Substitutions in a minibinder against a Bradyrhizobium nuclease-like protein

The target was a PD-(D/E)XK nuclease-like domain-containing protein from Bradyrhizobium.

Target sequence: MLGGSPERSLIWKDPRGFWKKARPDEIPNDSGDFVDLKSTNSVLYRDTQRSIIDYGYHQQGAMVMEGARALGIPASSFTLLWVESKRPHCVRAQTLKDEDLARGAALNELAAKTFWQCFQSGVWPGPGDDRADAEYVDLPDWYRQSVDDRIKLELREAA

Starting binder sequence: MEFIVQDMDEEDLEFLRKMVKAAADWYEEYEDYEDEDDETTRILLRVLKDQFLDEFSKFLDENE

Predicted complex (target, then binder):
């Protein structure tokens, strides 16, 4: 399974002219079957799904596949090899489906497009970097409820 | 650090330097906003952190 080259950084040119990189754990020899090792607290199916979403492993896999193809390296699949960090160190292999790699690729394309627009314009986003118009803010429900409860209590006691 | 690099001429290398500087300047200014609820900002920060800040800098140093 892990019969590829040691870790290397792939660097290639996006069709728009800027540069991208990816760093797979190993470059597969001829199979195009990439495997990335991931340390985790839990290999339970639901926990692995959450980790993929939280850490963007479908985006990472998509970027590896893109870079490999741009560099003429066979690219067929991307598999996460999970290893639990604590005893008993359970292991689980999960291959991302093509449709989820495509979702990762779409998110990567959104980021690439945004980066390119910012780079070309020199205008970069920041929090509240909208128009000058003020926005409304909602205080959190937990705070609103605490105030409402306190007021109800004090009104009853005043009676 | 080993690299597998698509063909890059001197003009490409200079462009990469500009890219990395722009990304690094923006990331340094906004890195504290990683927890921002805006999905576009979060995706951009993740891409900048992962794509531009460590390994491109090392690549450029080795090709100085």
């Amino acid at each position: 399974m892990l019969g590829g080259s040691p870790e290397r950084s792939l660097i290639w040119k996006d069709p728009r002219g800027f540069w991208k990189k990816a760093r797979p754990d190993e470059i597969p020899n001829d199979s195009g079957d990439f495997v990335d090792l991931k340390s985790t607290n839990s290999v339970l199916y639901r926990d692995t799904q959450r980790s993929i979403i939280d850490y963007g492993y479908h985006q990472q896999g998509a970027m590896v596949m893109e870079g490999a193809r741009a560099l003429g390296i066979p690219a067929s699949s991307f598999t996460l090899l999970w290893v639990e960090s604590k005893r008993p160190h359970c292991v689980r292999a999960q291959t991302l489906k093509d449709e989820d790699l495509a979702r990762g690729a779409a998110l990567n394309e959104l980021a690439a497009k945004t980066f390119w627009q910012c780079f070309q314009s020199g205008v970069w986003p920041g929090p509240g970097d909208d128009r000058a118009d003020a926005e409304y803010v909602d205080l959190p429900d937990w705070y609103r409820q605490s105030v409402d409860d306190r007021i109800k209590l004090e009104l009853r006691e005043a009676a | 650090m080993e690299f597998i690099v698509q063909d890059m001429d001197e003009e490409d290398l200079e462009f990469l330097r500009k890219m990395v500087k722009a990304a690094a300047d923006w990331y340094e200014e906004y890195e504290d906003y990683e927890d921002e609820d805006d999905e576009t900002t979060r995706i951009l920060l993740r891409v900048l952190k992962d794509q531009f800040l460590d390994e491109f800098s090392k690549f450029l140093d080795e090709n100085e």

All structures and binding outcomes described here were computed, and none was measured in an experiment.

1. M19Q, placed in the starting binder, shifted predicted binding favorably. In the binder's first helix, Met19 had packed against target Phe18, Trp19, Phe115 and Phe119. Glutamine kept all but Phe119 and added a hydrogen bond to the backbone of target Trp19. A neutral amide probably suited this spot because it could lie against aromatic rings while satisfying a polar backbone group. This candidate became the current lead.

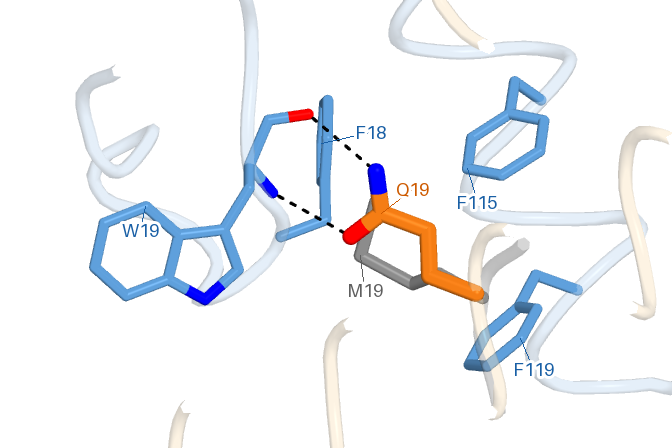
M19Q beside target Phe18, Trp19, Phe115 and Phe119, with the old side chain in gray, the new one in orange and target residues in blue. Dashes in these pictures mark polar contacts in a single prediction; the text goes by what most predictions agree on, which may be fewer bonds.

2. For Q6L, L44T and R46Q together, the predicted change was a decrease in binding. Binder Gln6, just past the opening strand, had hydrogen-bonded to the backbone of target Ile11, Lys13 and Ala70 and packed on Trp12 and Leu71. Leucine kept only Leu71. In the second helix, Thr44 still met target Thr114, but Gln46 lost the arginine's hydrogen bonds to target Asp54 and Gln59. The missing bonds at position 6 were a plausible cause, though not an isolated one, and the candidate was dropped.

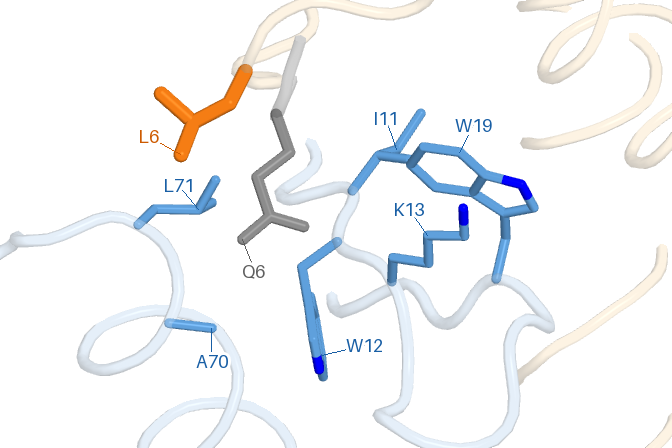
Q6L with target Ile11, Trp12, Lys13, Trp19, Ala70 and Leu71.

3. With T40K, the binder was predicted to bind about as strongly as the current lead. Neither threonine nor lysine at this second-helix position made a persistent contact with the target, so the new charge apparently had no partner. A few contacts elsewhere lapsed without evident cost, and Thr40 stayed.

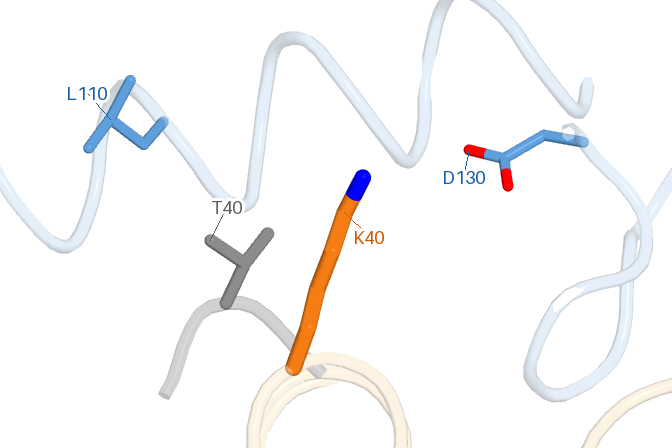
T40K with target Leu110 and Asp130.

4. F15D, L16I and R46Y, introduced together, moved predicted binding unfavorably. Binder Phe15 had rested on target Phe18, Trp116 and Phe119, whereas aspartate did not engage them. Ile16 packed on target Trp19 as leucine had, and Tyr46 gave up the arginine's hydrogen bonds without replacing them. A carboxylate near an aromatic patch may have been costly, but the three effects could not be separated. The current lead stood.

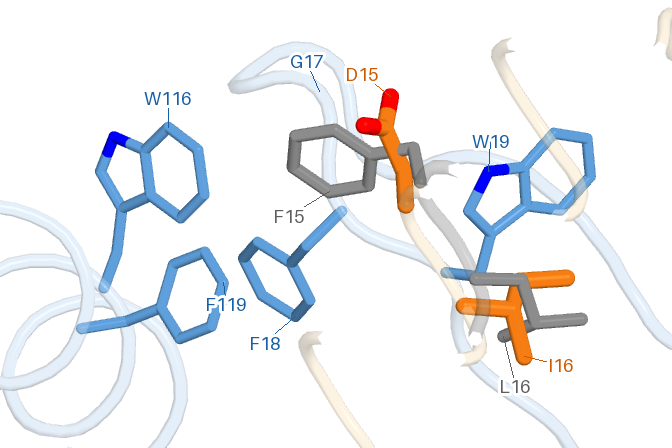
F15D and L16I with target Gly17, Phe18, Trp19, Trp116 and Phe119.

5. The computed effect of Q19E, A22I and L44E was a large decrease in binding, and they were discarded. Binder Glu19 kept the glutamine's contacts and added target Phe119, while Ile22 reached target Trp124 as well as Phe119. Glu44 left target Thr114 and only grazed Phe115 and Trp124, and binder Arg46 lost its hydrogen bonds. My reading was that two carboxylates against a largely nonpolar surface paid heavily for shedding water, although crowding by Ile22 could also have contributed.

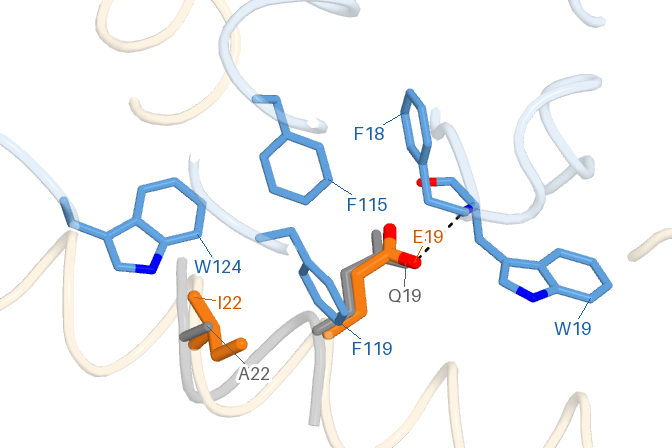
Q19E and A22I with target Phe18, Trp19, Phe115, Phe119 and Trp124.

6. The candidate carrying D37L, V47F and E55D was predicted to bind more strongly than the current lead. In a binder loop, Leu37 packed on target Pro127, where aspartate had made no lasting contact. Phe47 extended the valine's contact with target Ala111 to Ala112. Asp55 preserved the salt bridges to target Lys21 and Arg23 and added a hydrogen bond to Ser9. Better nonpolar coverage and a shorter acid were both reasonable explanations, and all three substitutions were carried forward.

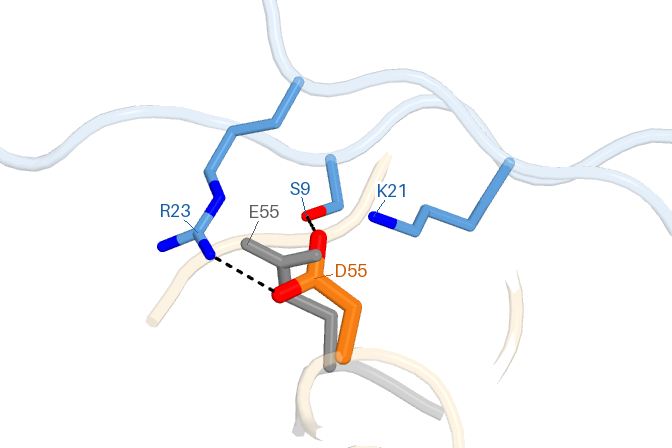
E55D with target Ser9, Lys21 and Arg23.

7. W26L shifted modelled binding unfavorably and was not kept. From the binder's first helix, Trp26 had covered target Trp124 and Pro125 and hydrogen-bonded to the Pro125 backbone. Leucine touched only Trp124, and binder Tyr30 also lost its packing on target Pro127. Aromatic rings stack well against proline, and leucine probably lacked the breadth to span this stretch of target loop.

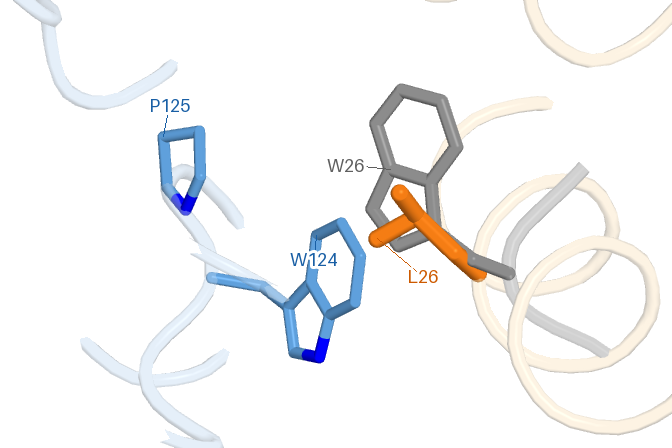
W26L with target Trp124 and Pro125.

8. For F15N, the prediction was essentially no change in binding. Asparagine abandoned the phenylalanine's packing on target Gly17, Phe18, Trp116 and Phe119. However, binder Lys18 and Gln19 picked up target Phe119, and binder Phe47 reached target Phe115, which may have compensated. The current lead retained Phe15, but the ring looked less important than its contacts suggested.

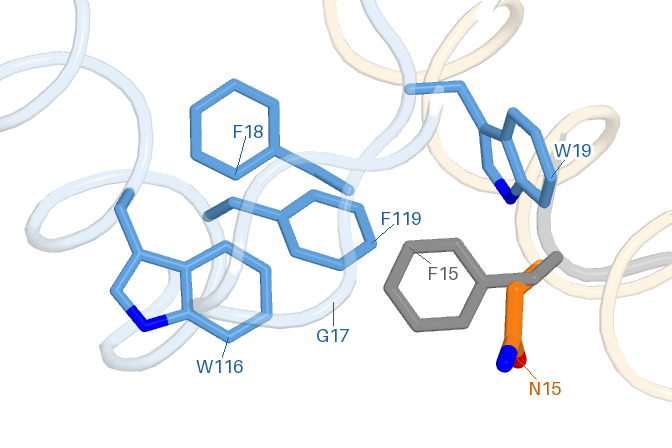
F15N with target Gly17, Phe18, Trp19, Trp116 and Phe119.

9. With Q51V, F52I and F56M, the binder was expected to bind more strongly than the current lead, which it replaced. Near the end of the second helix, Val51 packed on target Lys20 and Met63 and made a backbone-to-backbone hydrogen bond with Lys21, whereas glutamine had offered only a bond to the Lys21 backbone. Ile52 kept target Phe115 and added Phe18. In the third helix, Met56 met the same target residues as phenylalanine had: Ile11, Trp19, Lys20 and Lys21. The smaller side chains may have seated better against the target strand, but none could be credited alone.

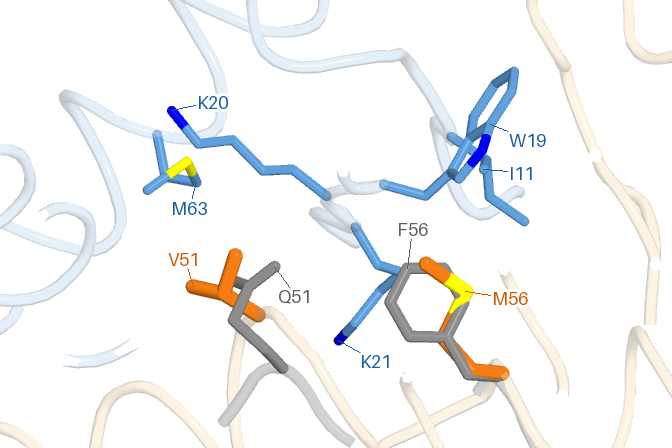
F56M and Q51V with target Ile11, Trp19, Lys20, Lys21 and Met63.

10. F15N, I43L and D55E, placed in the current lead, left predicted binding about where it was and were not adopted. Binder Asn15 again disengaged, while Leu43 packed on target Leu107 and Ala111, improving on the isoleucine's glancing contact. Glu55 kept the salt bridge to target Arg23 but lost Ser9 and Lys21, and binder Asp54 took over the bridge to Lys21. Gains and losses may have cancelled, with a neighboring acid covering for position 55.

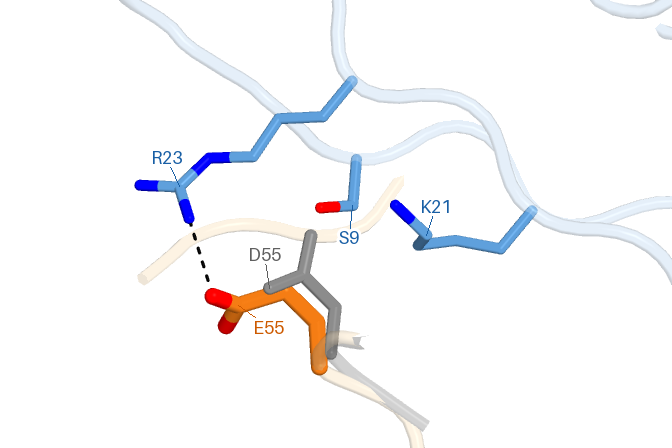
D55E with target Ser9, Lys21 and Arg23.

11. The computed change in binding for D50E was negligible. This second-helix residue bonded to target Lys21 through its backbone, which glutamate preserved. The longer side chain also hydrogen-bonded to target Gln60, perhaps to little advantage because water competes for such bonds. Asp50 remained.

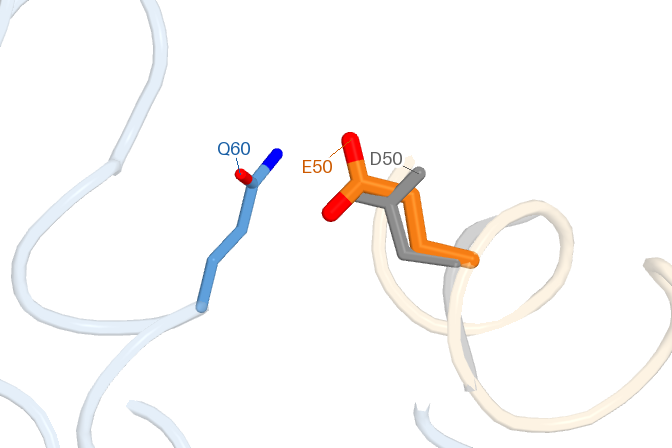
D50E with target Gln60.

12. The candidate with Q6I, Y30D and D50W was predicted to bind more weakly than the current lead and was set aside. Binder Ile6 lost the glutamine's hydrogen bonds and merely brushed target Ile11 and Leu71. Asp30 gave up the tyrosine's packing on target Gly126 and Pro127. Trp50 gained contacts with target Tyr55, Gly56, Gln59 and Gln60, evidently not enough to carry the combination. As in candidate 2, a nonpolar residue at position 6 accompanied a decline, though again with other substitutions present.

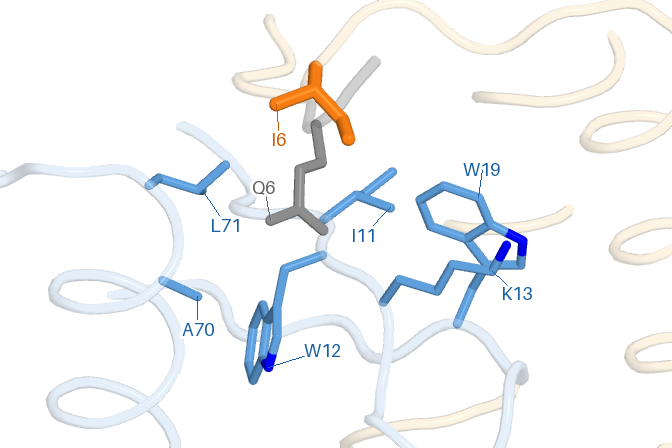
Q6I with target Ile11, Trp12, Lys13, Trp19, Ala70 and Leu71.

13. F15M, R46Q and L48A together left modelled binding roughly unchanged. Binder Met15 held on to target Trp116 and Phe119 but not Gly17 or Phe18. Gln46 lost the hydrogen bond to the target Asp54 backbone, and Ala48 no longer reached target Phe115 or Trp124. Modest gains elsewhere did not clearly explain this tolerance, but it suggested that Arg46 had not been decisive in the earlier declines. The current lead was retained.

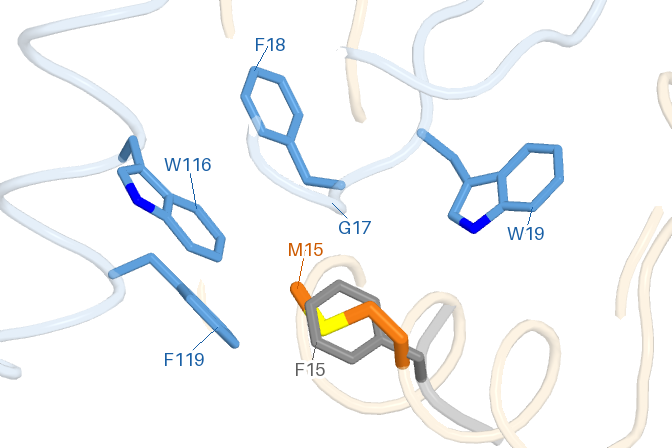
F15M with target Gly17, Phe18, Trp19, Trp116 and Phe119.

14. For L16I, L44H and F59W, the predicted result was a decrease in binding, so none was kept. Binder Ile16 and Trp59 preserved their predecessors' contacts with target Trp19 and Ile11, respectively. His44 still met target Thr114 and Phe115 but lost Trp124 and Pro125, and binder Trp26 also stopped packing on Pro125. The more polar histidine was the likeliest culprit, since this hydrophobic patch would suit leucine better, but it was not tested alone.

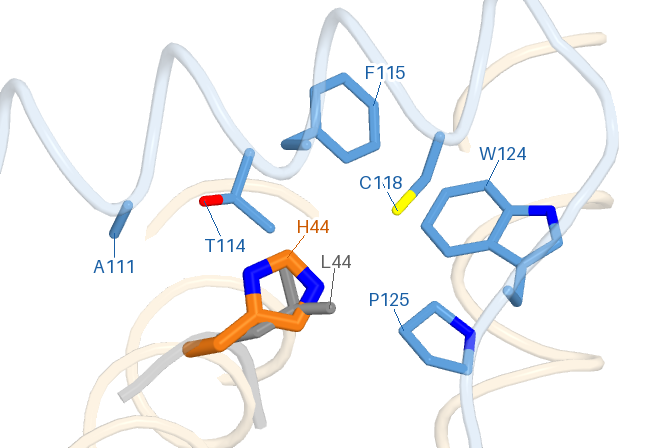
L44H with target Ala111, Thr114, Phe115, Cys118, Trp124 and Pro125.

15. With I4K, the binder was computed to bind about as well as the current lead, which kept Ile4. Lysine maintained the binder strand's backbone pairing with target Ser9 and Ile11 and still packed on Arg8, Leu10 and Ile73, trading Leu71 for Ile27. Its charge lay near target Arg8 without an apparent penalty. The backbone pairing and the lysine's long aliphatic stem probably did most of what isoleucine had done.

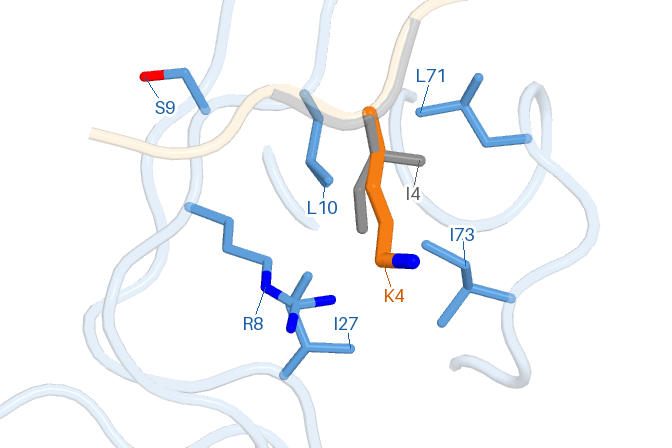
I4K with target Arg8, Ser9, Leu10, Ile27, Leu71 and Ile73.

16. W26F left predicted binding much as it was, and Trp26 stayed in the binder. Phenylalanine could not make the hydrogen bond to the target Pro125 backbone, but it packed on both Trp124 and Pro125. Set beside W26L, this suggested that aromatic coverage of the two residues mattered more than the indole's hydrogen bond.

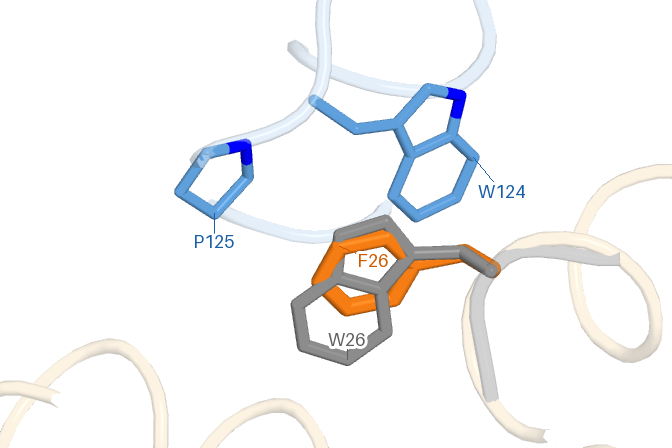
W26F with target Trp124 and Pro125.

17. The expected change in binding for N63Q was effectively nil. Neither amide, near the end of the binder's third helix, engaged the target consistently, so little effect was unsurprising. Asn63 was retained.

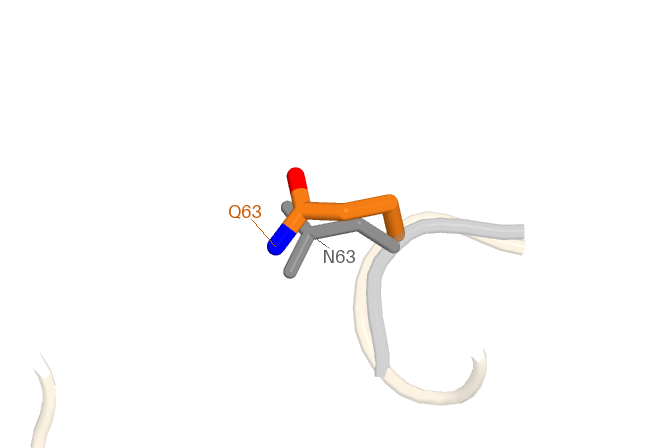
N63Q, with no target residue close enough to be drawn.

The best design overall was candidate 9, which carried M19Q, D37L, V47F, Q51V, F52I, E55D and F56M. It was predicted to bind far better than the starting binder, and its interface was modelled with confidence.

Final binder sequence: MEFIVQDMDEEDLEFLRKQVKAAADWYEEYEDYEDELDETTRILLRFLKDVILDDMSKFLDENE

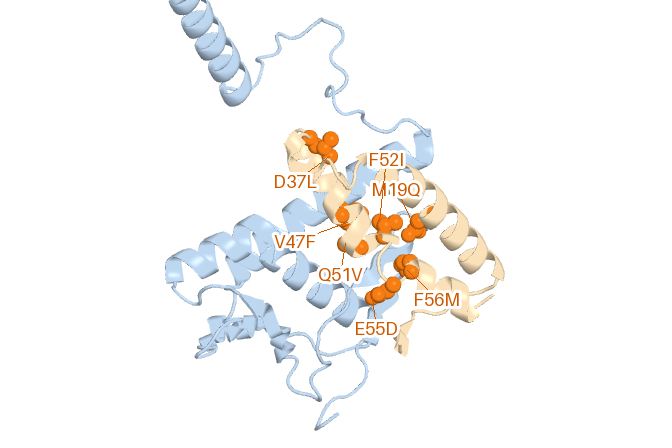
The whole final complex, with the target in pale blue, the binder in pale orange and side chains that differ from the start as orange spheres.

The predictions favored a binder whose opening strand paired with target Ser9 and Ile11, followed by Gln6 bonding to the target backbone. Against the target's aromatic face and adjoining proline-rich loop, they favored neutral Gln19, an aromatic ring at position 26 and leucine at position 44. The single substitutions supported positions 19 and 26 directly, whereas Gln6 and Leu44 were inferred from combinations. Also favored, as groups, were nonpolar residues at binder positions 37, 47, 51, 52 and 56, with an acid at position 55 facing target Lys21 and Arg23.

Binder positions 4, 15, 40, 46, 48, 50 and 63 each tolerated at least one replacement with little predicted effect. The clearest thing to avoid was leucine at position 26. Less certainly, the predictions argued against nonpolar residues at position 6, polar ones at position 44, and carboxylates at positions 15, 19, 30 or 44, where they would face largely nonpolar target surface.